# Reviewing an antibody Fv against a DUF3263 domain-containing protein

The target, from a DUF3263 domain-containing protein: MNIAEALELERMWWRLLGAKDEAIRERFGLSPVRYYQQLNAIIETPEALALDAQTVNRLRRIRGLKWS

The starting Fv: VH: EVKLEESGGGLVQPGGSMKLSCVASGFTFLVYDMNWVRQSPEKGLEWVAEIGMFASNYGTHYAESVKGRFTISRDDSKSSVYLQMNNLRPEDTGIYYCTRSQYGIMDYWGQGTLVTVSA VL: DIVLTQSPASLAVSLGQRATISCRASESVYADGLDYLNWFQQKPGQPPKLLIYSASNLLSGVPARFSGSGSGTDFSLNIHPMEEDDIAMYFCQQALKYPYTFGGGTKLEIK

Computed backbone of the complex, before any changes:
């Protein structure tokens, strides 16, 4: 999955609430499960942070909040 | 069509236990966070618990008033979420709603199940 | 905990006029470019129904006469033009910090 395209979807998901699963399939040819697995790996990369720190930091914070 | 159906409510004495169930259909359950929210005339809407989706490592969170007494769990193979309630108090009385969420946004709610805690 | 204070507690509006409901948070609900403030409608005997998420985003299928505005600590739900179908309780809710919290509600009626 392309890092820049994944971060683009995560920036705009709030415009697509309820339709995100369909957008994932259309844009990436992935199941939602596969998408989130790859996204979790992507947000740990220095490349993703350099491309869109705000989105990456939001996703990392949300993931961290859900662990407790 | 998204559906959430709660069950397991009823009358219980203080100090008793009860387990609520919620069965989901019409969406990819595995990728949604799930919540319990209760409503009473005295306290209004009160969030109770959340269990995260698989990619959030199923993290759980509780309202302070229920910590140590309530346990949220899920079974993705059955598209179900549960609330085990122990040491129940009259203050726990209310309608308990099952909700799904993404990014903390609860976009679908079940019809609710009534829990009454009274002697 | 983030306390949400709604005003007014009850509001009567003539058909076709504008209804405005306020929600004030005890601390900012803004983080990472988003306001974590949502609006719900609840009719008697029904669960709450999401109308607006992230302060100003209208959920698909919700009529365009509903709108949300504000940022940080001060938010408004606006209904224009007011219709009979809009008679309900309205709640704001924040999802920035656990525990998630709700406002006390605003009862909206026809004048």
């Amino acid at each position: 999955m392309n890092i820049a395209e994944a971060l683009e979807l995560e920036r705009m998901w709030w415009r697509l609430l309820g339709a995100k699963d369909e957008a994932i399939r259309e844009r990436f040819g992935l199941s939602p499960v596969r998408y989130y697995q790859q996204l979790n790996a992507i947000i740990e990369t220095p490349e993703a942070l350099a491309l869109d720190a705000q989105t990456v930091n939001r996703l990392r914070r949300i993931r961290g909040l859900k662990w407790s | 069509e998204v559906k959430l159906e709660e069950s397991g409510g009823g009358l219980v004495q203080p100090g008793g236990s009860m387990k609520l169930s919620c069965v989901a259909s019409g969406f990819t359950f595995l990728v949604y966070d799930m919540n319990w929210v209760r409503q009473s005339p005295e306290k209004g809407l009160e969030w109770v618990a959340e269990i995260g989706m698989f990619a959030s490592n199923y993290g759980t969170h509780y309202a302070e008033s229920v910590k140590g007494r309530f346990t949220i769990s899920r079974d993705d193979s059955k598209s179900s979420v549960y609330l085990q309630m122990n040491n129940l108090r009259p203050e726990d009385t209310g309608i308990y709603y099952c909700t799904r969420s993404q990014y903390g946004i609860m976009d679908y709610w079940g019809q609710g199940t009534l829990v009454t805690v009274s002697a | 905990d983030i306390v949400l204070t709604q005003s007014p507690a009850s509001l009567a509006v003539s058909l076709g006029q504008r209804a405005t409901i306020s929600c004030r948070a005890s601390e900012s609900v803004y983080a990472d470019g988003l306001d974590y403030l949502n609006w719900f409608q609840q009719k008697p005997g029904q669960p709450p129904k999401l109308l607006i998420y992230s302060a100003s985003n209208l959920l698909s299928g919700v009529p365009a006469r509903f709108s949300g505005s504000g940022s940080g600590t001060d938010f408004s739900l606006n209904i224009h033009p007011m219709e009979e179908d809009d008679i309900a309780m309205y709640f704001c809710q924040q999802a920035l910090k656990y525990p998630y919290t709700f406002g006390g509600g605003t009862k909206l009626e026809i004048k």

The site is mostly helical. Binder residues carry H: or L: for the heavy or light chain, numbered sequentially along each, and target residues have no prefix. CDR-H1 and CDR-H2 cover Pro32, Val33 and Tyr36, while CDR-H3 and the light chain meet Trp13, Trp14 and Leu17. Along a basic stretch, H:Asp33 and H:Glu50 form salt bridges with Lys66, and L:Asp32 forms one with Arg61.

All structures and binding effects here come from computation, and none has been measured. Each variant is built on and compared with the reference, the best design so far.

## H:G59W/L:D32A/L:G33Q

With H:G59W/L:D32A/L:G33Q, predicted binding goes down. H:Trp59 settles against Gly64 and Lys66, and L:Gln33 hydrogen-bonds to Gln54. However, L:Ala32 cannot keep the Arg61 salt bridge, and H:His61 loses its hydrogen bond to the Leu65 backbone. The lost charge pair may outweigh the additions.

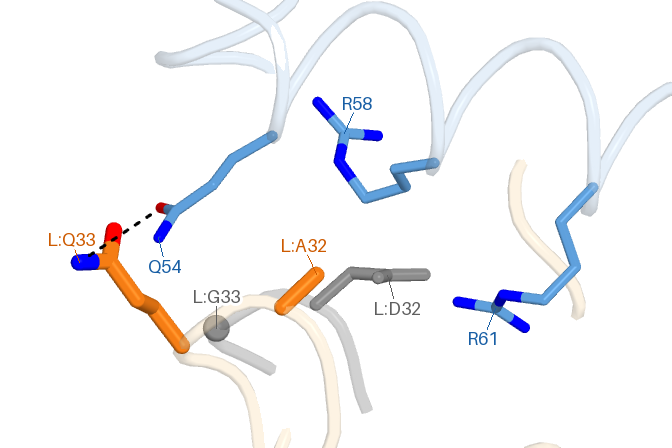
L:D32A/L:G33Q near Gln54, Arg58 and Arg61, with old side chains gray, new ones orange and target residues blue. Only one of the repeated predictions is pictured each time, with dashes for its possible hydrogen bonds; the discussion ignores those that don't recur across predictions.

## H:L30A/H:D33S/L:D32T

If tested, H:L30A/H:D33S/L:D32T should come out behind the reference. Removing the aspartates breaks their salt bridges to Lys66 and Arg61, and the H:Glu50 bridge to Lys66 goes too. H:Ala30 hardly reaches Val33. New hydrogen bonds to Gln54 and Tyr36 apparently cannot make up for poorer charge matching.

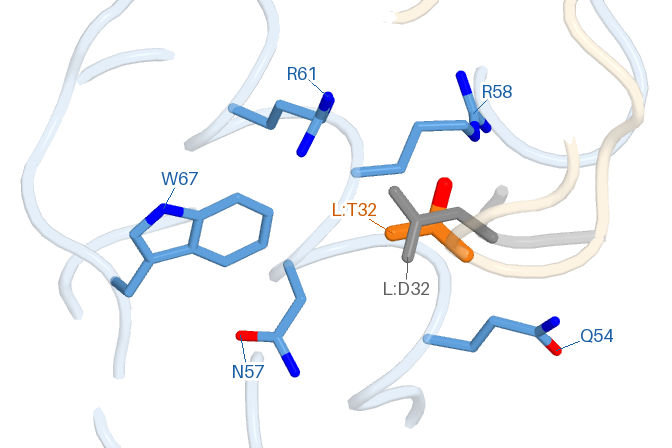
L:D32T beside Gln54, Arg58 and Arg61.

## H:S56A/H:Y103F/L:Y53N

The H:S56A/H:Y103F/L:Y53N variant should bind about as well as the reference, which stays. Lacking a hydroxyl, H:Phe103 gives up hydrogen bonds to Glu10 and Lys20, but keeps Trp13 and adds Ile62. H:Ala56 gains a backbone hydrogen bond to Trp67, and L:Asn53 preserves the bond to the Trp14 backbone. The hydroxyl is probably either dispensable or compensated for.

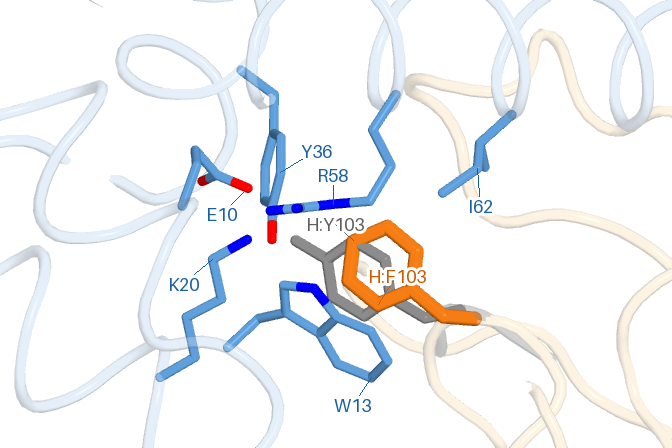
H:Y103F among Glu10, Trp13, Lys20 and Ile62.

## H:Y103V/L:D32N/L:L96V

On trying H:Y103V/L:D32N/L:L96V, modelled binding drops. H:Val103 retains Trp13 without the bonds to Glu10 and Lys20, and L:Val96 makes no lasting contact. L:Asn32 resembles aspartate in shape but is neutral, so the Arg61 salt bridge disappears again. That is a plausible cause, as is losing the ring of H:Tyr103.

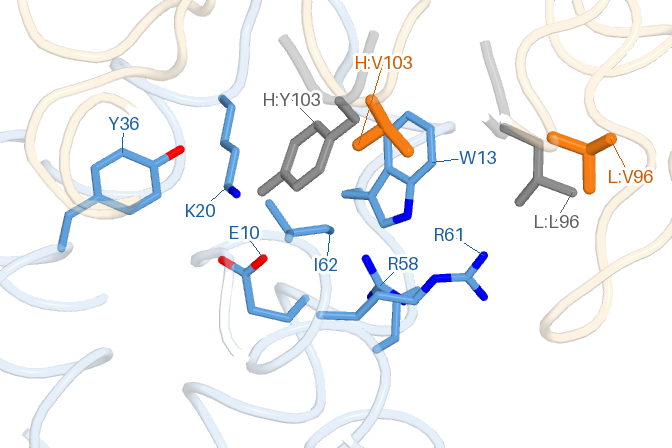
H:Y103V/L:L96V with Glu10, Trp13, Lys20 and Arg61.

## H:V31T/H:Q102H/L:Y36F

The binder bearing H:V31T/H:Q102H/L:Y36F is predicted to underperform the reference. H:Thr31 holds Pro32 and Tyr36 and adds a hydrogen bond to Asp21, while H:His102 remains peripheral. L:Phe36 lacks the hydroxyl that bonded to Arg61. Either that loss or added polarity beside a hydrophobic patch could be responsible.

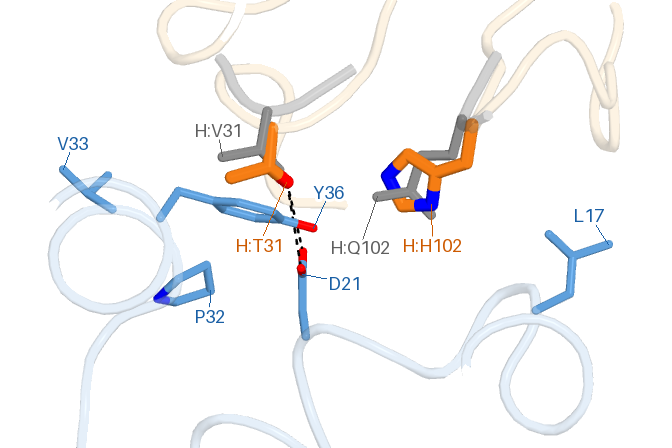
H:V31T/H:Q102H near Asp21, Pro32 and Tyr36.

## H:F54V

With H:F54V, predicted binding stays put, and the change is not kept. H:Phe54 lies across Val33, Tyr36 and Gln37, whereas valine only grazes Val33. Since this change comes alone, it suggests that the ring contributes less than its broad contact implies.

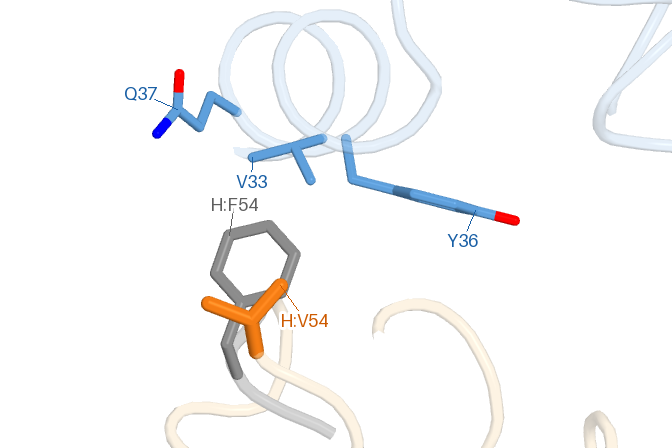
H:F54V opposite Val33, Tyr36 and Gln37.

## H:S56F

If tested, H:S56F should come out ahead of the reference, and it is carried forward. H:Ser56 rests against Lys66 alone, while phenylalanine reaches Arg63 as well. Arginine and lysine have long aliphatic stems beneath their charged tips, and covering these with a ring likely supplies the gain.

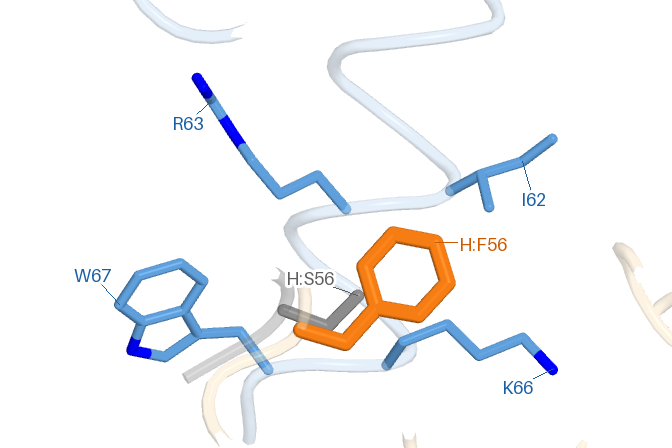
H:S56F with Ile62, Arg63, Lys66 and Trp67.

## H:M53L/H:N57Q/L:L59I

The H:M53L/H:N57Q/L:L59I variant should bind far less tightly than the reference. H:Leu53 still meets Tyr36, but H:Gln57 largely lets go of Trp67. L:Ile59, like the leucine, only brushes Leu17. Branched leucine may fit Tyr36 less well than flexible methionine, though these modest shifts do not explain so large a fall.

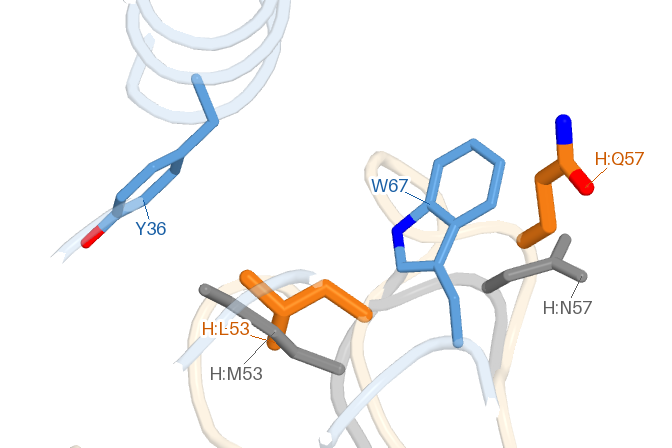
H:M53L/H:N57Q beside Tyr36 and Trp67.

## H:I105V/L:L34I/L:Y98F

On trying H:I105V/L:L34I/L:Y98F, modelled binding rises, and all three changes enter the reference. H:Val105 keeps Trp13 and Leu17, L:Ile34 trades Trp14 for a faint touch on Arg58, and L:Phe98 adds Lys66 to its Leu65 contact. Other binder residues gain packing against Leu59, Arg61 and Ile62. The interface may seat better overall, but no single change can be credited.

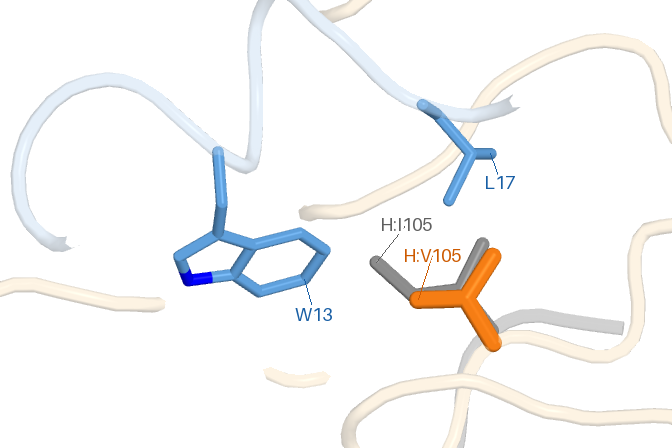
H:I105V next to Trp13 and Leu17.

## H:Q102F/H:D107V/L:A31Y

The binder bearing H:Q102F/H:D107V/L:A31Y is expected to underperform the reference. H:Phe102 presses on Trp13 and Lys20, which glutamine only skimmed, H:Val107 keeps Leu17, and L:Tyr31 spans Arg58 and Arg61. Meanwhile H:Tyr103 loses Leu59 and its Lys20 bond, and L:Asp32 comes off Arg58. The new rings may displace useful neighbours.

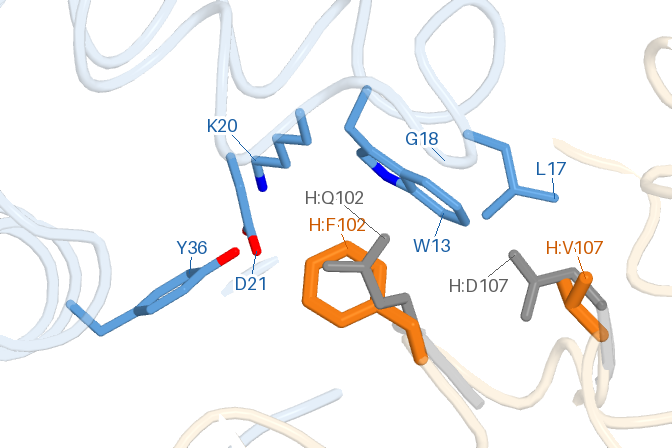
H:Q102F/H:D107V near Trp13, Leu17 and Lys20.

## H:L30A/L:Y53S/L:S54A

With H:L30A/L:Y53S/L:S54A, predicted binding goes up, and this variant becomes the reference. H:Ala30 retreats from Val33, L:Ala54 scarcely meets Trp14, and L:Ser53 surrenders the Trp14 backbone bond and most packing against Trp14 and Leu17. Elsewhere H:Thr28 gains Pro32 and L:Ile34 gains Arg58. The changed residues mainly lose contact, so the contacts offer no clear explanation.

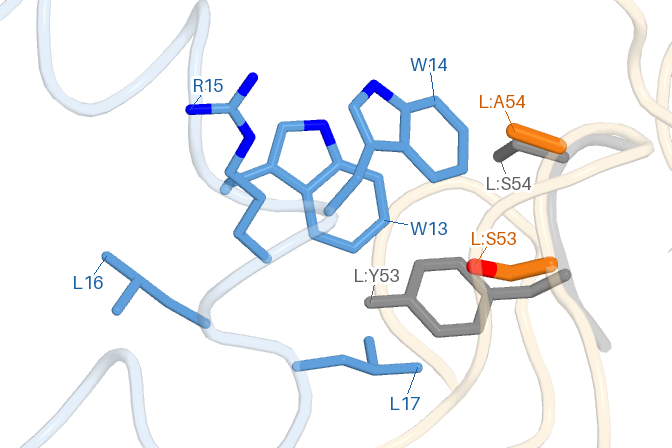
L:Y53S/L:S54A beside Trp13, Trp14 and Leu17.

## H:M53L/H:G59D/L:I34W

If tested, H:M53L/H:G59D/L:I34W should come out far behind the reference. H:Asp59 touches Lys66 without forming a salt bridge, and H:Asp33 loses its packing there. L:Trp34 keeps Trp14 but not Arg58. H:Leu53 again contacts Tyr36, yet its presence in a second large predicted loss makes it suspect.

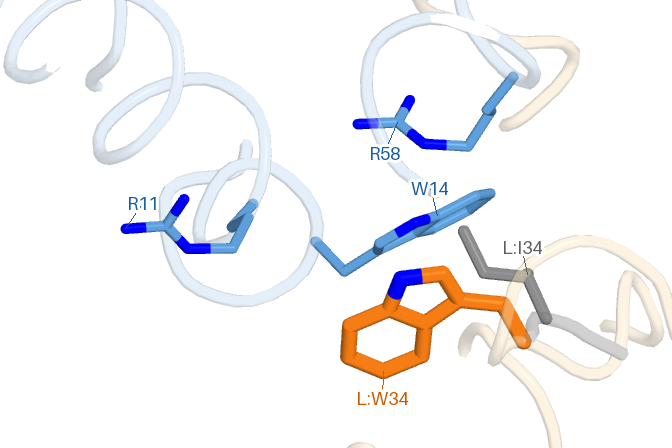
L:I34W among Arg11, Trp14 and Arg58.

## H:E50K/H:N57P/H:G59T

The H:E50K/H:N57P/H:G59T variant should bind much less tightly than the reference. None of the new residues holds a stable contact. Both salt bridges to Lys66 vanish, as does packing from H:Phe56 onto Lys66 and from H:Asn57 onto Trp67. H:Lys50 probably repels Lys66, and proline may also distort the loop.

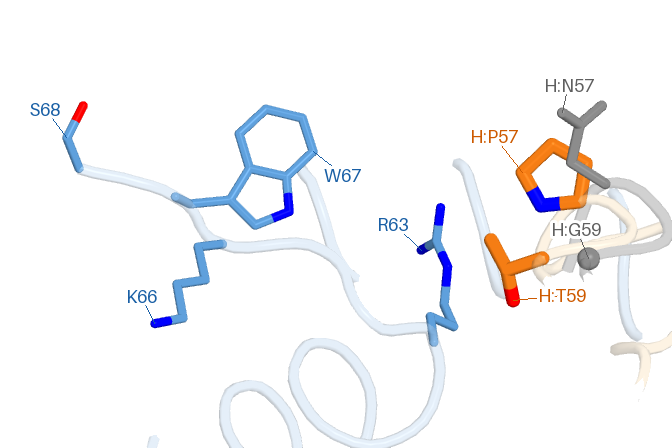
H:N57P/H:G59T near Lys66, Trp67 and Ser68.

## H:F56Y/L:D32E/L:L59W

On trying H:F56Y/L:D32E/L:L59W, modelled binding holds steady, and the reference stays. H:Tyr56 still covers Arg63 and Lys66, and L:Glu32 maintains the Arg61 salt bridge, suggesting that a ring and a negative charge are what matter. L:Trp59 covers Leu17 and adds Gly18, but H:Val105 and H:Asp107 lose Leu17, perhaps an even exchange.

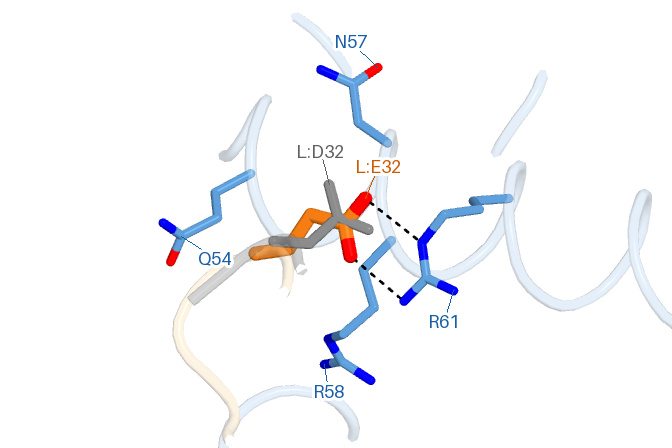
L:D32E beside Gln54, Arg58 and Arg61.

## L:L59V

The binder bearing L:L59V is predicted to perform like the reference and is not adopted. Shortening L:Leu59 reduces its packing against Leu17 to a glancing touch. That contact seems to count for little, possibly because CDR-H3 also covers Leu17.

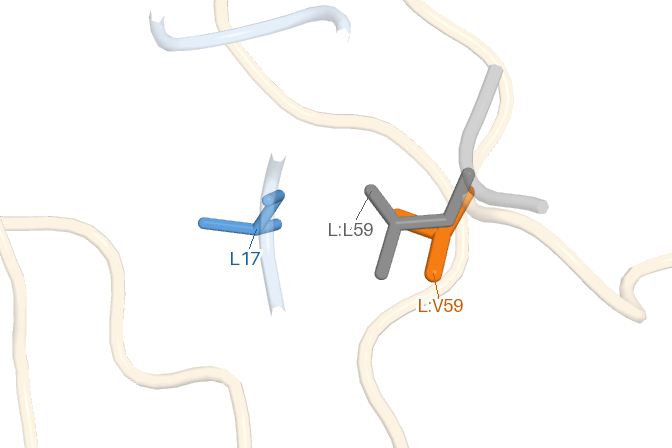
L:L59V next to Leu17.

## H:V31N

With H:V31N, predicted binding goes down sharply. H:Asn31 still meets Pro32 and Tyr36 but loses Val33. Packing also lapses between H:Thr28 and Pro32, H:Asp33 and Lys66, and H:Phe54 and Tyr36. A polar amide probably suits this hydrophobic patch poorly and unsettles its neighbours, consistent with the earlier threonine variant.

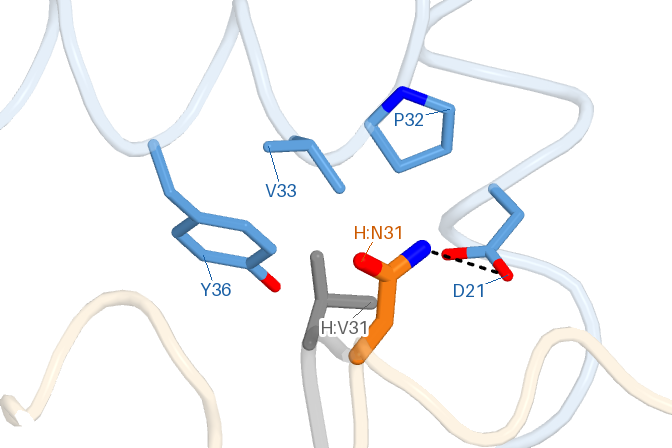
H:V31N among Asp21, Pro32, Val33 and Tyr36.

## The resulting design and what the target wants

The best design combines H:S56F, H:I105V/L:L34I/L:Y98F and H:L30A/L:Y53S/L:S54A. It is predicted to bind far better than the starting Fv, with a confidently modelled interface.

Its sequence: VH: EVKLEESGGGLVQPGGSMKLSCVASGFTFAVYDMNWVRQSPEKGLEWVAEIGMFAFNYGTHYAESVKGRFTISRDDSKSSVYLQMNNLRPEDTGIYYCTRSQYGVMDYWGQGTLVTVSA VL: DIVLTQSPASLAVSLGQRATISCRASESVYADGIDYLNWFQQKPGQPPKLLISAASNLLSGVPARFSGSGSGTDFSLNIHPMEEDDIAMYFCQQALKFPYTFGGGTKLEIK

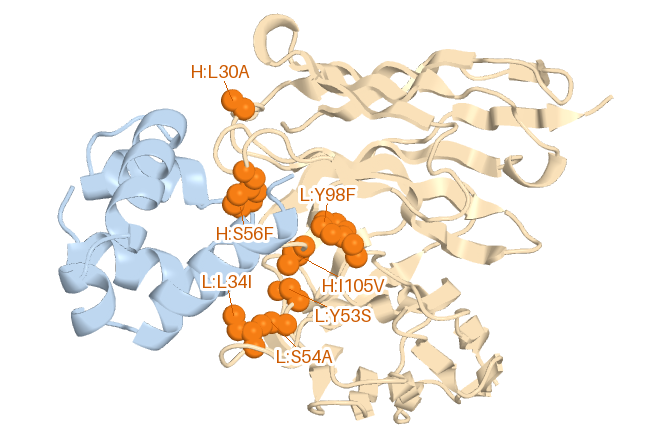
The whole final complex, with the target pale blue, the binder pale orange and side chains that differ from the start as orange spheres.

Along the basic stretch, the predictions favor acids alongside aromatic rings. Lys66 pairs with H:Asp33 and H:Glu50, while Arg61 takes an acid at L:32 and the hydroxyl of L:Tyr36. A ring at H:56 covers Arg63 and Lys66, and phenylalanine there is the only gain traced to a single change.

At Pro32, Val33 and Tyr36, they favor compact, nonpolar H:Val31 and, less certainly, H:Met53. Trp13 appears well served by a ring at H:103 and a small hydrophobic residue at H:105. Positions H:54, L:53 and L:59 tolerate smaller side chains.

The clearest thing to avoid is asparagine at H:31. On evidence from combined changes only, the predictions also disfavor neutralizing or reversing the salt-bridging acids, putting rings at H:102, and replacing H:Met53, H:Asn57 or H:Gly59. Added contact is a poor guide to predicted binding when it disturbs what is already in place.